# Replacements in a Minibinder against an Archaeal CoA Transferase

The target is a CoA transferase from Archaea; the sequence shown may be one domain of it.

Target sequence: MPYRAFQAADGEVAIAVGSDAQWAKLVAALELTLPEDAEWSTNPSRVTDRVRVETCVAKAVAPLTRAEVEARLVGVPCAPVNRILEALDDAQAKATGARIETDGVPHVASPHRFHT

Starting binder sequence: MSQSEMLQKFLKLVDEVKEIYKNREEVSKEEVEELLQRVENLEKELEENKHNYSEDFTEFVMKILKQMMFLVMILI

The two are predicted to dock like this:
């Protein structure tokens, strides 16, 4: 942890810390100011103190845009939530062989039906 | 597993992930964990069968499965 959406200045950004090494990268990248009594180097310690951990990260993310957060968090899973949801919508449209080639003008995604 | 059967399973999971996220304040932790397991299982099936699929299909499904896992994991 943390594994959650955080509110950035321009929308929600998903952040998933899957290891203690990724936590260390997040602390450095966001320049977190940790409480003096924080022992958050291990996942169990962060889970035990979840509210303070998540509050600390939320405060650091709030003034940044989602793009800024993403650019800083190299090596830590991070993406704008709306981008993930848009990718899911696009995947469903593409898979139906749908009319993604609308209006005869090529779109960013080259829509091809998947054939074997 | 055929590419068509993989596609059907994939699309069903996409719908379920969108729905669980939409209803995220009402779903239980157990429901989220069960959905994550199913997404992980389909990822394994894709890896095991990918030589039977086109590279474009495999890359597309894998990319979206990773995004689904990410979205579901942040709900736990």
């Amino acid at each position: 942890m943390p594994y959650r959406a955080f509110q950035a200045a321009d929308g929600e950004v998903a952040i998933a810390v899957g290891s203690d090494a990724q936590w260390a990268k997040l602390v450095a990248a966001l320049e977190l100011t940790l409480p003096e009594d924080a022992e958050w180097s291990t996942n169990p310690s962060r889970v035990t103190d979840r509210v303070r951990v998540e509050t600390c990260v939320a405060k650091a993310v709030a003034p940044l845009t989602r793009a800024e957060v993403e650019a800083r968090l190299v090596g830590v899973p991070c993406a704008p939530v709306n981008r993930i949801l848009e990718a899911l919508d696009d995947a469903q449209a593409k898979a139906t062989g749908a009319r993604i080639e609308t209006d005869g003008v090529p779109h960013v995604a080259s829509p091809h039906r998947f054939h074997t | 597993m055929s590419q068509s059967e993989m596609l059907q399973k994939f699309l069903k999971l996409v719908d379920e992930v969108k729905e669980i996220y939409k209803n995220r304040e009402e779903v239980s932790k157990e429901e989220v964990e069960e959905l994550l397991q199913r997404v992980e299982n389909l990822e394994k099936e894709l890896e095991e069968n990918k030589h039977n699929y086109s590279e474009d299909f495999t890359e597309f499904v894998m990319k979206i499965l990773k995004q689904m896992m990410f979205l579901v994991m942040i709900l736990i």

All structures and outcomes below were computed, not measured: they are what a structure prediction model expects, and real binding may differ.

## Round 1: F60S/L71A

Both replacements were in helix 3 of the binder. Predicted binding was strongly reduced, and the parent sequence was kept. Phe60 had contacted the target's Ala91, Lys94 and Phe114, and Leu71 had rested on Ile84. With Ser60 and Ala71, the model no longer placed the binder confidently. Both new side chains are smaller, so lost nonpolar contact is a plausible cause, but the two effects were not separated.

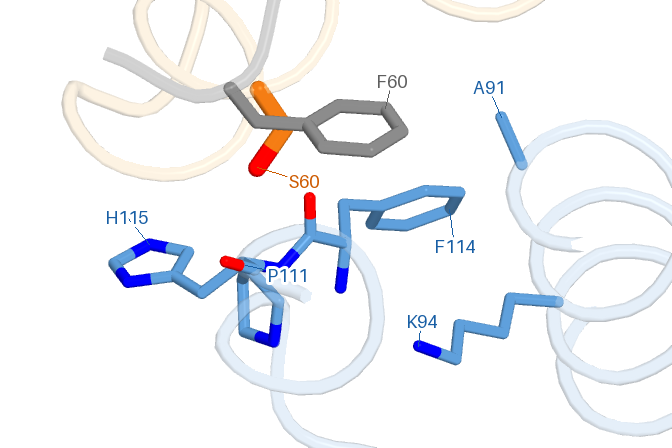
F60S in close-up, with the old side chain in gray, the new one in orange, and the target's Ala91, Lys94, Pro111, Phe114 and His115 in blue. These views use one predicted model apiece and draw its polar contacts as dashes; the description keeps to bonds found in a majority of the models.

## Round 2: K18D/M73K

One replacement fell in helix 1 and the other near the end of helix 3. The pair was predicted to be highly damaging and was dropped. Lys18 had formed a salt bridge with the target's Asp89, hydrogen bonded to Gln92 and lain against Leu88, while Met73 had touched Tyr3. No reliable placement remained afterwards. Asp18 would put a negative charge near Asp89, which probably contributed, although Lys73 changed at the same time.

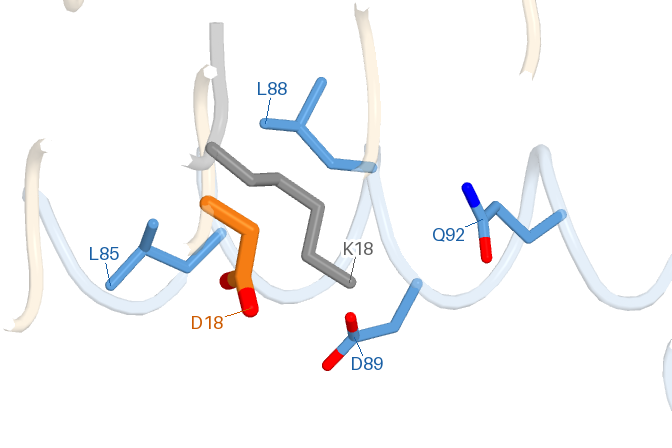
K18D in close-up, with the target's Leu85, Leu88, Asp89 and Gln92.

## Round 3: L7Q/F70V

This round changed Leu7 in helix 1 and Phe70 in helix 3. Predicted binding fell sharply, so neither replacement was kept. Leu7 had packed against the target's Ala95, which Gln7 only grazed. Phe70 had covered Ala14, Ala16, Pro77, Cys78 and Ile84; Val70 kept faint contact with Ala14, Ala16 and Ile84 and none with Pro77 or Cys78. Ile64 also lost Ala91. The smaller reach of Val may explain part of the loss.

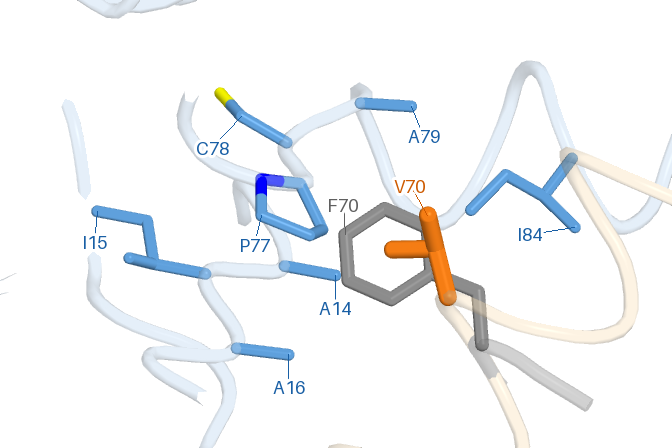
F70V in close-up, with the target's Ala14, Ile15, Ala16, Pro77, Cys78, Ala79 and Ile84.

## Round 4: K18F/I74V

Position 18 in helix 1 was changed again, together with Ile74 in helix 3. Predicted binding was reduced, and the parent sequence stood. Phe18 contacted the target's Leu85, Leu88 and Asp89, but the salt bridge to Asp89 and the hydrogen bond to Gln92 were gone. Val74 kept all of Ile74's contacts, with Tyr3, Arg4 and Ala14. The likelier cause is therefore the loss of Lys18's charge, though the pair was not split.

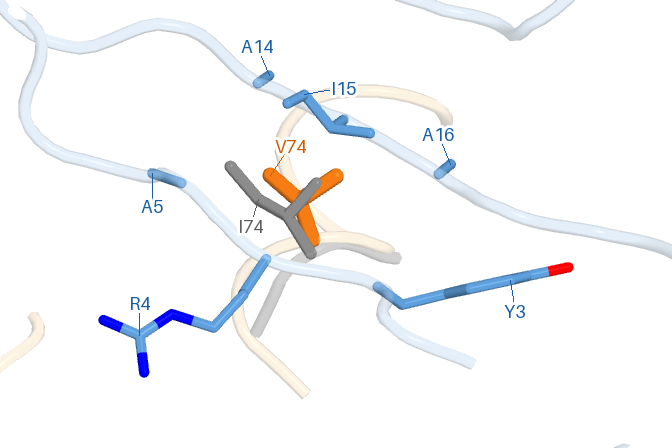
I74V in close-up, with the target's Tyr3, Arg4, Ala5, Ala14, Ile15 and Ala16.

## Round 5: L11I/F60Y

Leu11 in helix 1 and Phe60 in helix 3 were replaced. Predicted binding was improved, and both replacements were carried forward. Ile11 kept its contact with the target's Ala95 but lost the one with Gln92, which Lys18 now touched. Tyr60 stayed against Ala91 and Lys94, lost Phe114, and gained hydrogen bonds to Asp90 and to the backbone of Ala91. Tyr's hydroxyl, absent from Phe, offers a reasonable explanation, but L11I was not tested alone.

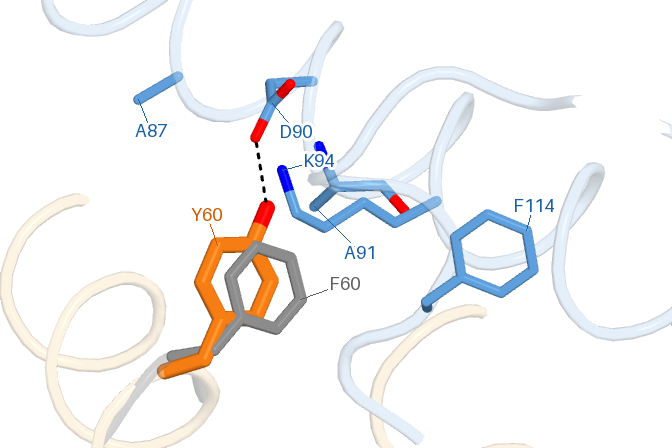
F60Y in close-up, with the target's Ala87, Asp90, Ala91, Lys94 and Phe114.

## Round 6: V14I/M73L

The new parent sequence was changed at Val14 in helix 1 and Met73 in helix 3. Predicted binding was about unchanged, and the pair was not adopted. Ile14 kept the target's Leu88 and Gln92 and added Ala91, and Leu7 and Phe10 both reached Ala95. Against that, Leu73 only brushed Tyr3, Asp15 and Tyr60 lost their hydrogen bonds to Gln92 and Asp90, and Lys18 lost its packing on Gln92. These gains and losses may have offset each other.

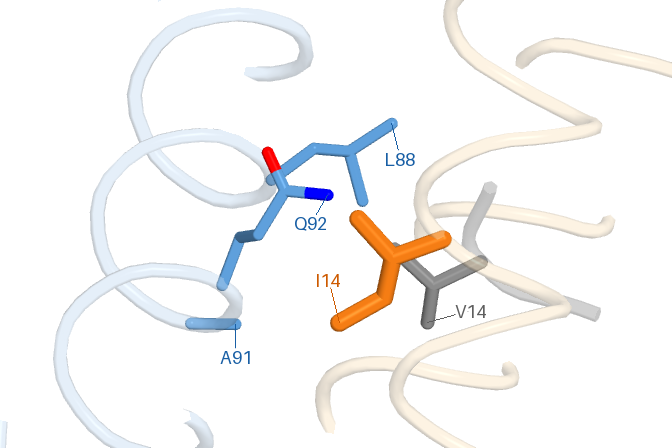
V14I in close-up, with the target's Leu88, Ala91 and Gln92.

## Round 7: Y60M/Q67L

Two helix 3 positions, 60 and 67, were replaced. Predicted binding was reduced, and Tyr60 and Gln67 were retained. Met60 lost both hydrogen bonds, to the target's Asp90 and to the backbone of Ala91, and only skimmed Ala91. Leu67 spread weak contact over Ile84, Ala87 and Leu88, where Gln67 had lightly touched Ile84 alone. Met cannot replace the hydrogen bonding of Tyr's hydroxyl, which probably outweighed the small gains at 67.

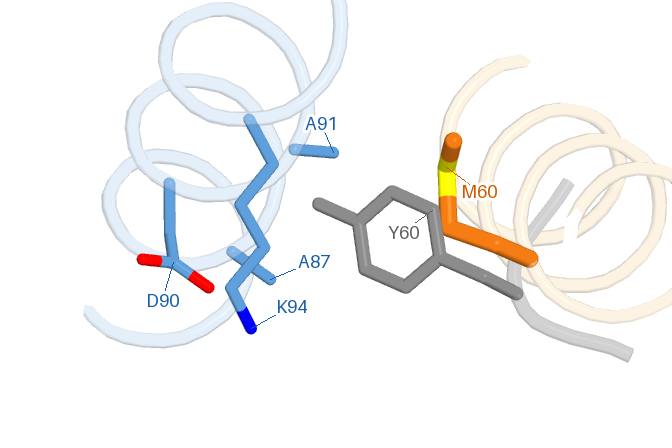
Y60M in close-up, with the target's Ala87, Asp90, Ala91 and Lys94.

## Round 8: F10N/M68L

Phe10 in helix 1 and Met68 in helix 3 were changed. The combination was predicted to be severely damaging and was discarded. Asn10 had no lasting contact with the target, whereas Phe10 had packed on Ala91. Leu68 made firmer contact with Leu88 than Met68 had. The binder also shifted, and the hydrogen bonds from Asp15 and Lys18 to Gln92 disappeared. Polar Asn is a poor substitute for Phe against alanine, which may have contributed.

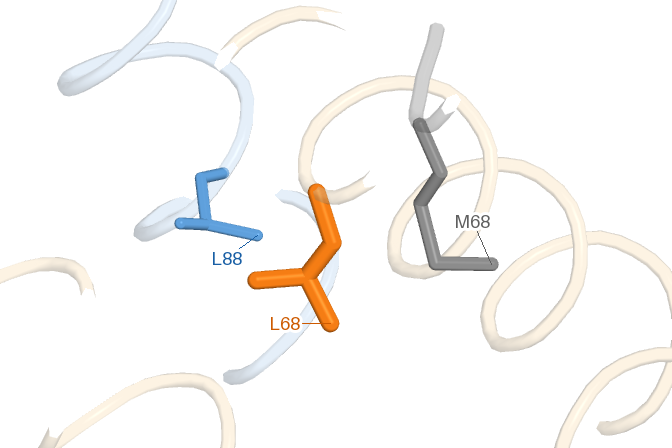
M68L in close-up, with the target's Leu88.

## Round 9: Y21L/D56V

Tyr21 lies in helix 1 and Asp56 in helix 3. Predicted binding dropped steeply, and the parent sequence was unchanged. Tyr21 had packed on the target's Val81 and Leu85, while Asp56 had only lightly met His115. The model gave no dependable position for the altered binder. Leu is smaller than Tyr and not aromatic, so weaker cover of Val81 and Leu85 is possible, but the contacts cannot confirm it.

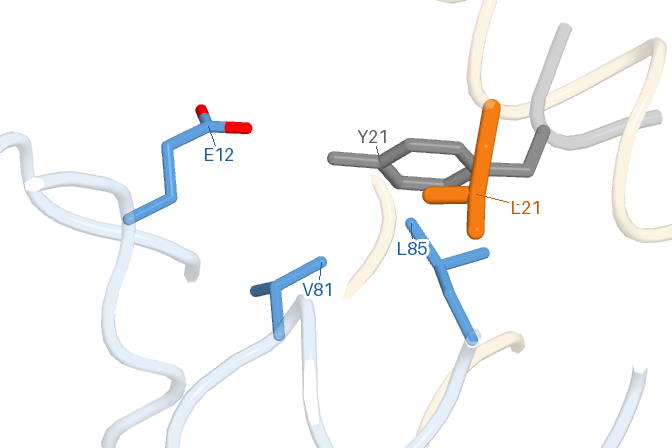
Y21L in close-up, with the target's Glu12, Val81 and Leu85.

## Round 10: D15S/S54D

Asp15 in helix 1 and Ser54 in a loop were replaced. The pair was predicted to be tolerated, with binding about unchanged, and was not carried forward. Ser15 preserved the hydrogen bond to the target's Gln92. Asp54 lost only a marginal contact with His115. Ser is polar, like Asp, which fits its ability to keep the bond to Gln92.

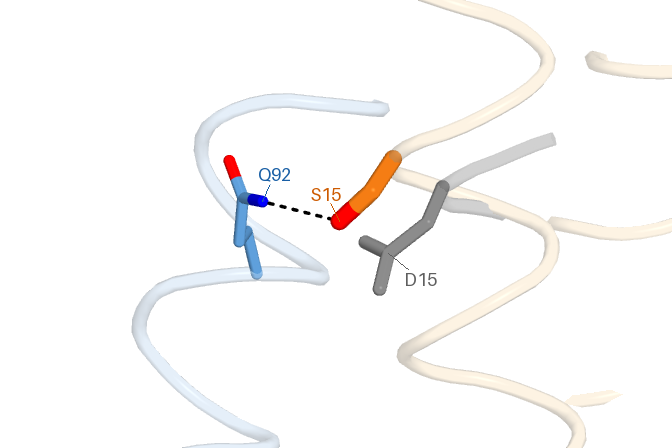
D15S in close-up, with the target's Gln92.

## Round 11: V17A/I74R

Val17 in helix 1 and Ile74 in helix 3 were changed. Predicted binding was greatly reduced, and both replacements were rejected. Val17 had made slight contact with the target's Leu88, and Ile74 had packed on Tyr3, Arg4 and Ala14. Confidence in the binder's placement was lost. Arg74 would bring a positive charge close to Arg4, a likely source of repulsion, though V17A was not tested separately.

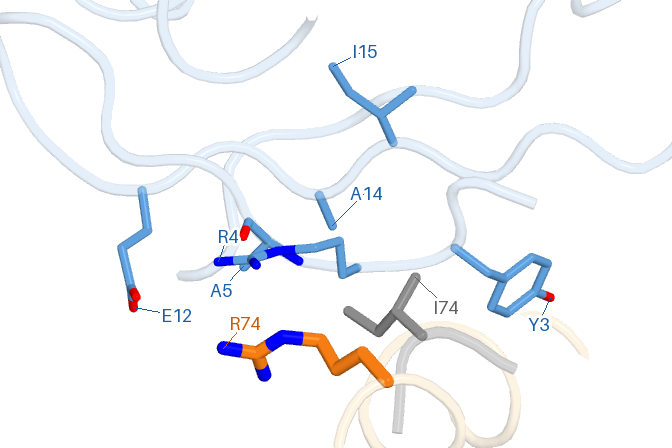
I74R in close-up, with the target's Tyr3, Arg4, Ala5, Glu12, Ala14 and Ile15.

## Round 12: I64T/F70W

Both replacements were in helix 3. They were predicted to be very damaging together, so Ile64 and Phe70 remained. Thr64 only grazed the target's Leu88 and Ala91, where Ile64 had packed on Ala87 and Ala91. Trp70 held Pro77, Cys78, Ala79 and Ile84 but lost Ala14, Ile15 and Ala16. Thr's polarity may suit the alanines poorly; the share due to Trp70 is unclear.

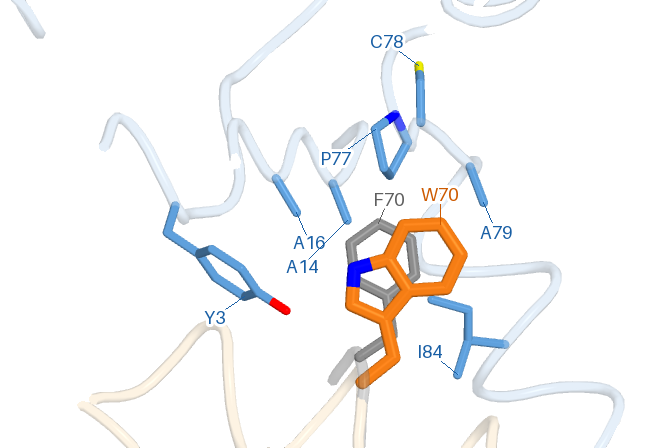
F70W in close-up, with the target's Tyr3, Ala14, Ala16, Pro77, Cys78, Ala79 and Ile84.

## Round 13: F10R/F70Y

Position 10 in helix 1 and position 70 in helix 3 were changed together. Predicted binding was reduced, and the parent sequence was kept. Arg10 had only faint contact with the target's Ala91, Gln92 and Ala95. Tyr70 kept Ala16, Pro77 and Ile84 but lost Ala14, Ile15, Cys78 and Ala79. Elsewhere, Lys18 lost its contacts with Gln92, and Tyr60 its hydrogen bond to Asp90. New contacts from Ile11, Gln67 and Leu71 did not compensate. A charged Arg beside alanines is one plausible problem.

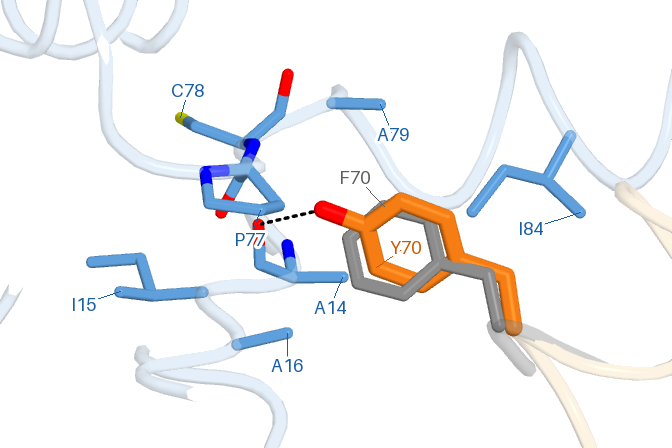
F70Y in close-up, with the target's Ala14, Ile15, Ala16, Pro77, Cys78, Ala79 and Ile84.

## Round 14: V14I/I76Q

V14I returned, now with a replacement at the binder's last residue. Predicted binding was improved, and both replacements joined the parent sequence. Ile14 again added the target's Ala91 to Leu88 and Gln92. Leu7 gained Ala95 and Ala98, and Phe10 gained Ala95, while Lys18 lost its packing on Gln92. Residue 76 had no steady target contact before or after. The extra nonpolar contact from Ile14 may have helped, but I76Q cannot be excluded.

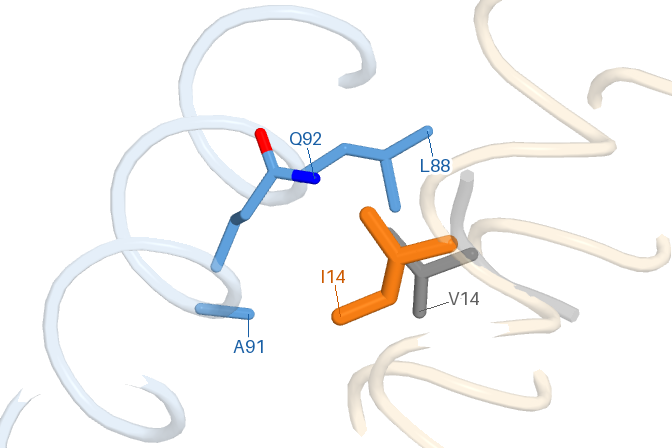
V14I in close-up, with the target's Leu88, Ala91 and Gln92.

## Round 15: M68F/L71V

Two neighboring helix 3 positions were replaced. Predicted binding was heavily reduced, and neither replacement was retained. Met68 had lightly touched the target's Leu88, and Leu71 had packed on Ile84. No trustworthy arrangement was predicted for the new pair. Val is smaller than Leu and may fill the space at Ile84 less well, but the contacts do not show which replacement mattered more.

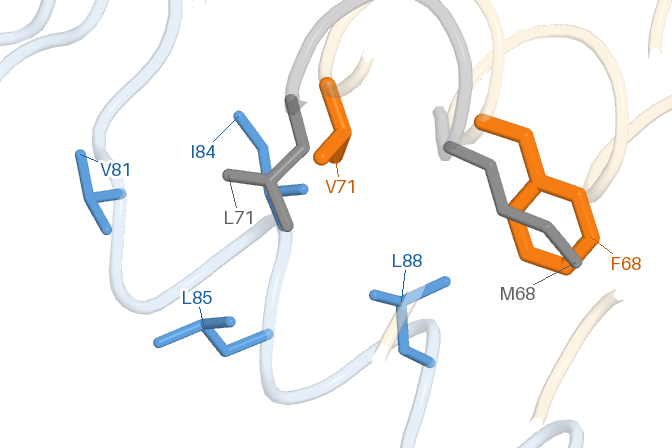
L71V and M68F in close-up, with the target's Val81, Ile84, Leu85 and Leu88.

## Round 16: D15N/L71Y

Asp15 in helix 1 and Leu71 in helix 3 were changed. The pair was predicted to be strongly damaging, leaving the parent sequence in place. Asp15 had hydrogen bonded to the target's Gln92, and Leu71 had packed on Ile84. The predicted placement became unreliable. Tyr is bulkier and more polar than Leu, so a poor fit at 71 is possible, but D15N was not isolated.

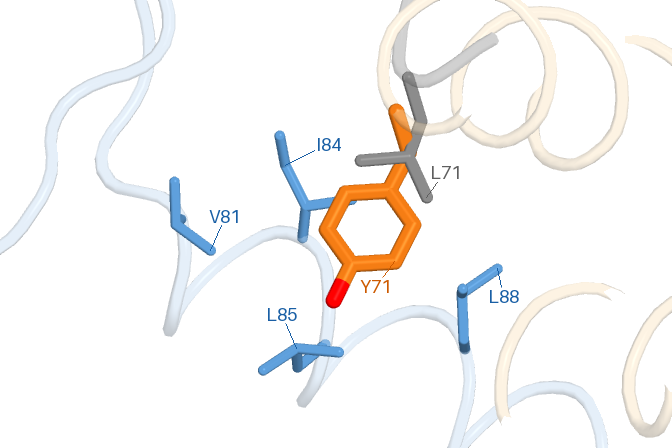
L71Y in close-up, with the target's Val81, Ile84, Leu85 and Leu88.

## Round 17: S54D/F70I

S54D was tried again, this time with Ile at position 70 in helix 3. Predicted binding was improved, and both replacements were carried forward. Ile70 kept the target's Pro77 and Ile84 but lost Ala14, Ala16, Cys78 and Ala79. Met68 now packed on Leu88 and Met73 on Ala16, while Tyr21 lost Val81. Residue 54 had no steady contact either way. The contacts do not fully explain the gain, nor do they assign it to one replacement.

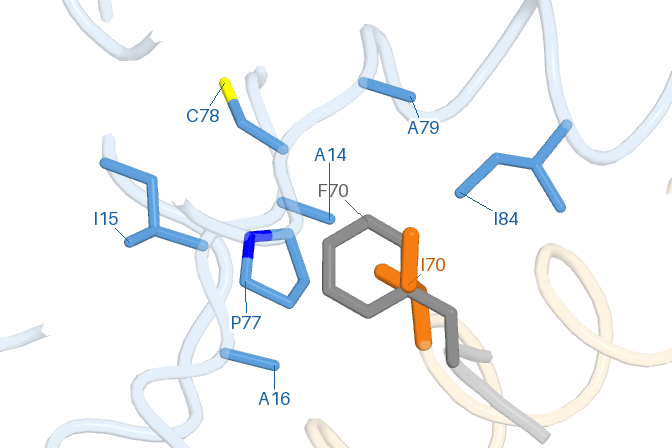
F70I in close-up, with the target's Ala14, Ile15, Ala16, Pro77, Cys78, Ala79 and Ile84.

## Round 18: M68Q/I74F

Both replacements were in helix 3. Predicted binding was markedly reduced, and the parent sequence was left as it was. Met68 had packed on the target's Leu88, and Ile74 on Tyr3, Arg4 and Ala14. The model could not settle on a pose for the variant. Polar Gln may be ill suited to Leu88, although the effect of Phe74 was not separated.

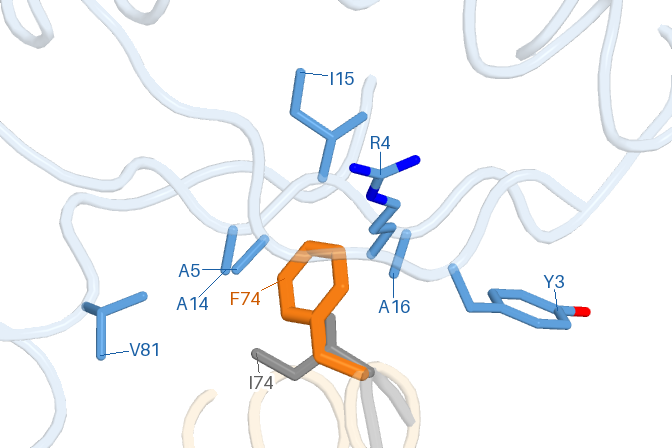
I74F in close-up, laid onto the earlier design's pose, with the target's Tyr3, Arg4, Ala5, Ala14, Ile15, Ala16 and Val81.

## Best design

The best design was the sequence from round 17, carrying L11I/V14I/S54D/F60Y/F70I/I76Q. Its predicted binding was far better than that of the starting sequence.

Final binder sequence: MSQSEMLQKFIKLIDEVKEIYKNREEVSKEEVEELLQRVENLEKELEENKHNYDEDFTEYVMKILKQMMILVMILQ

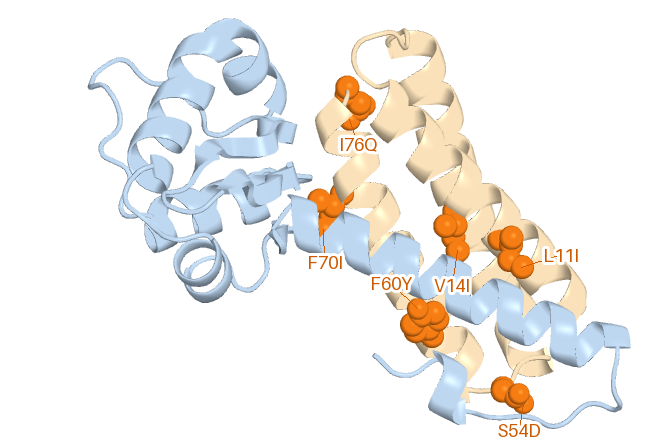
The whole final complex, with the target in pale blue, the binder in pale orange, and side chains that differ from the start as orange spheres.

## What this target wants from a binder

The predictions favor two binder helices that present mostly nonpolar side chains, with a few well-placed polar ones.

In helix 1, Leu7, Phe10, Ile11 and Ile14 face the target's Ala91, Gln92, Ala95 and Arg99. Nonpolar side chains are favored here: rounds with Gln7, Asn10 or Arg10 all fared worse. Lys18 should stay positive to pair with Asp89, since both Asp and Phe accompanied losses. At 15, a side chain that hydrogen bonds to Gln92 is favored; Ser was tolerated in its pair. Tyr21 covers Leu85, and its one replacement, by Leu, came in a damaging pair.

In helix 3, Tyr60 is favored for its hydrogen bonds to Asp90 and the backbone of Ala91. Ile70 was the only replacement at its position to accompany a gain; Val, Trp and Tyr all accompanied losses. Leu71 is best kept, as Ala, Val and Tyr each appeared in strongly damaging pairs. Ile64, Met68 and Ile74 are also best left nonpolar, although nonpolar replacements at 68 and 74 fared no better in their pairs. At 73, Lys came with a large loss, while Leu was tolerated.

The main things to avoid are a negative charge near Asp89, a positive charge near Arg4, and polar side chains against the alanine-rich helix or Leu88. Because every round changed two positions, these lessons are leads to test one replacement at a time.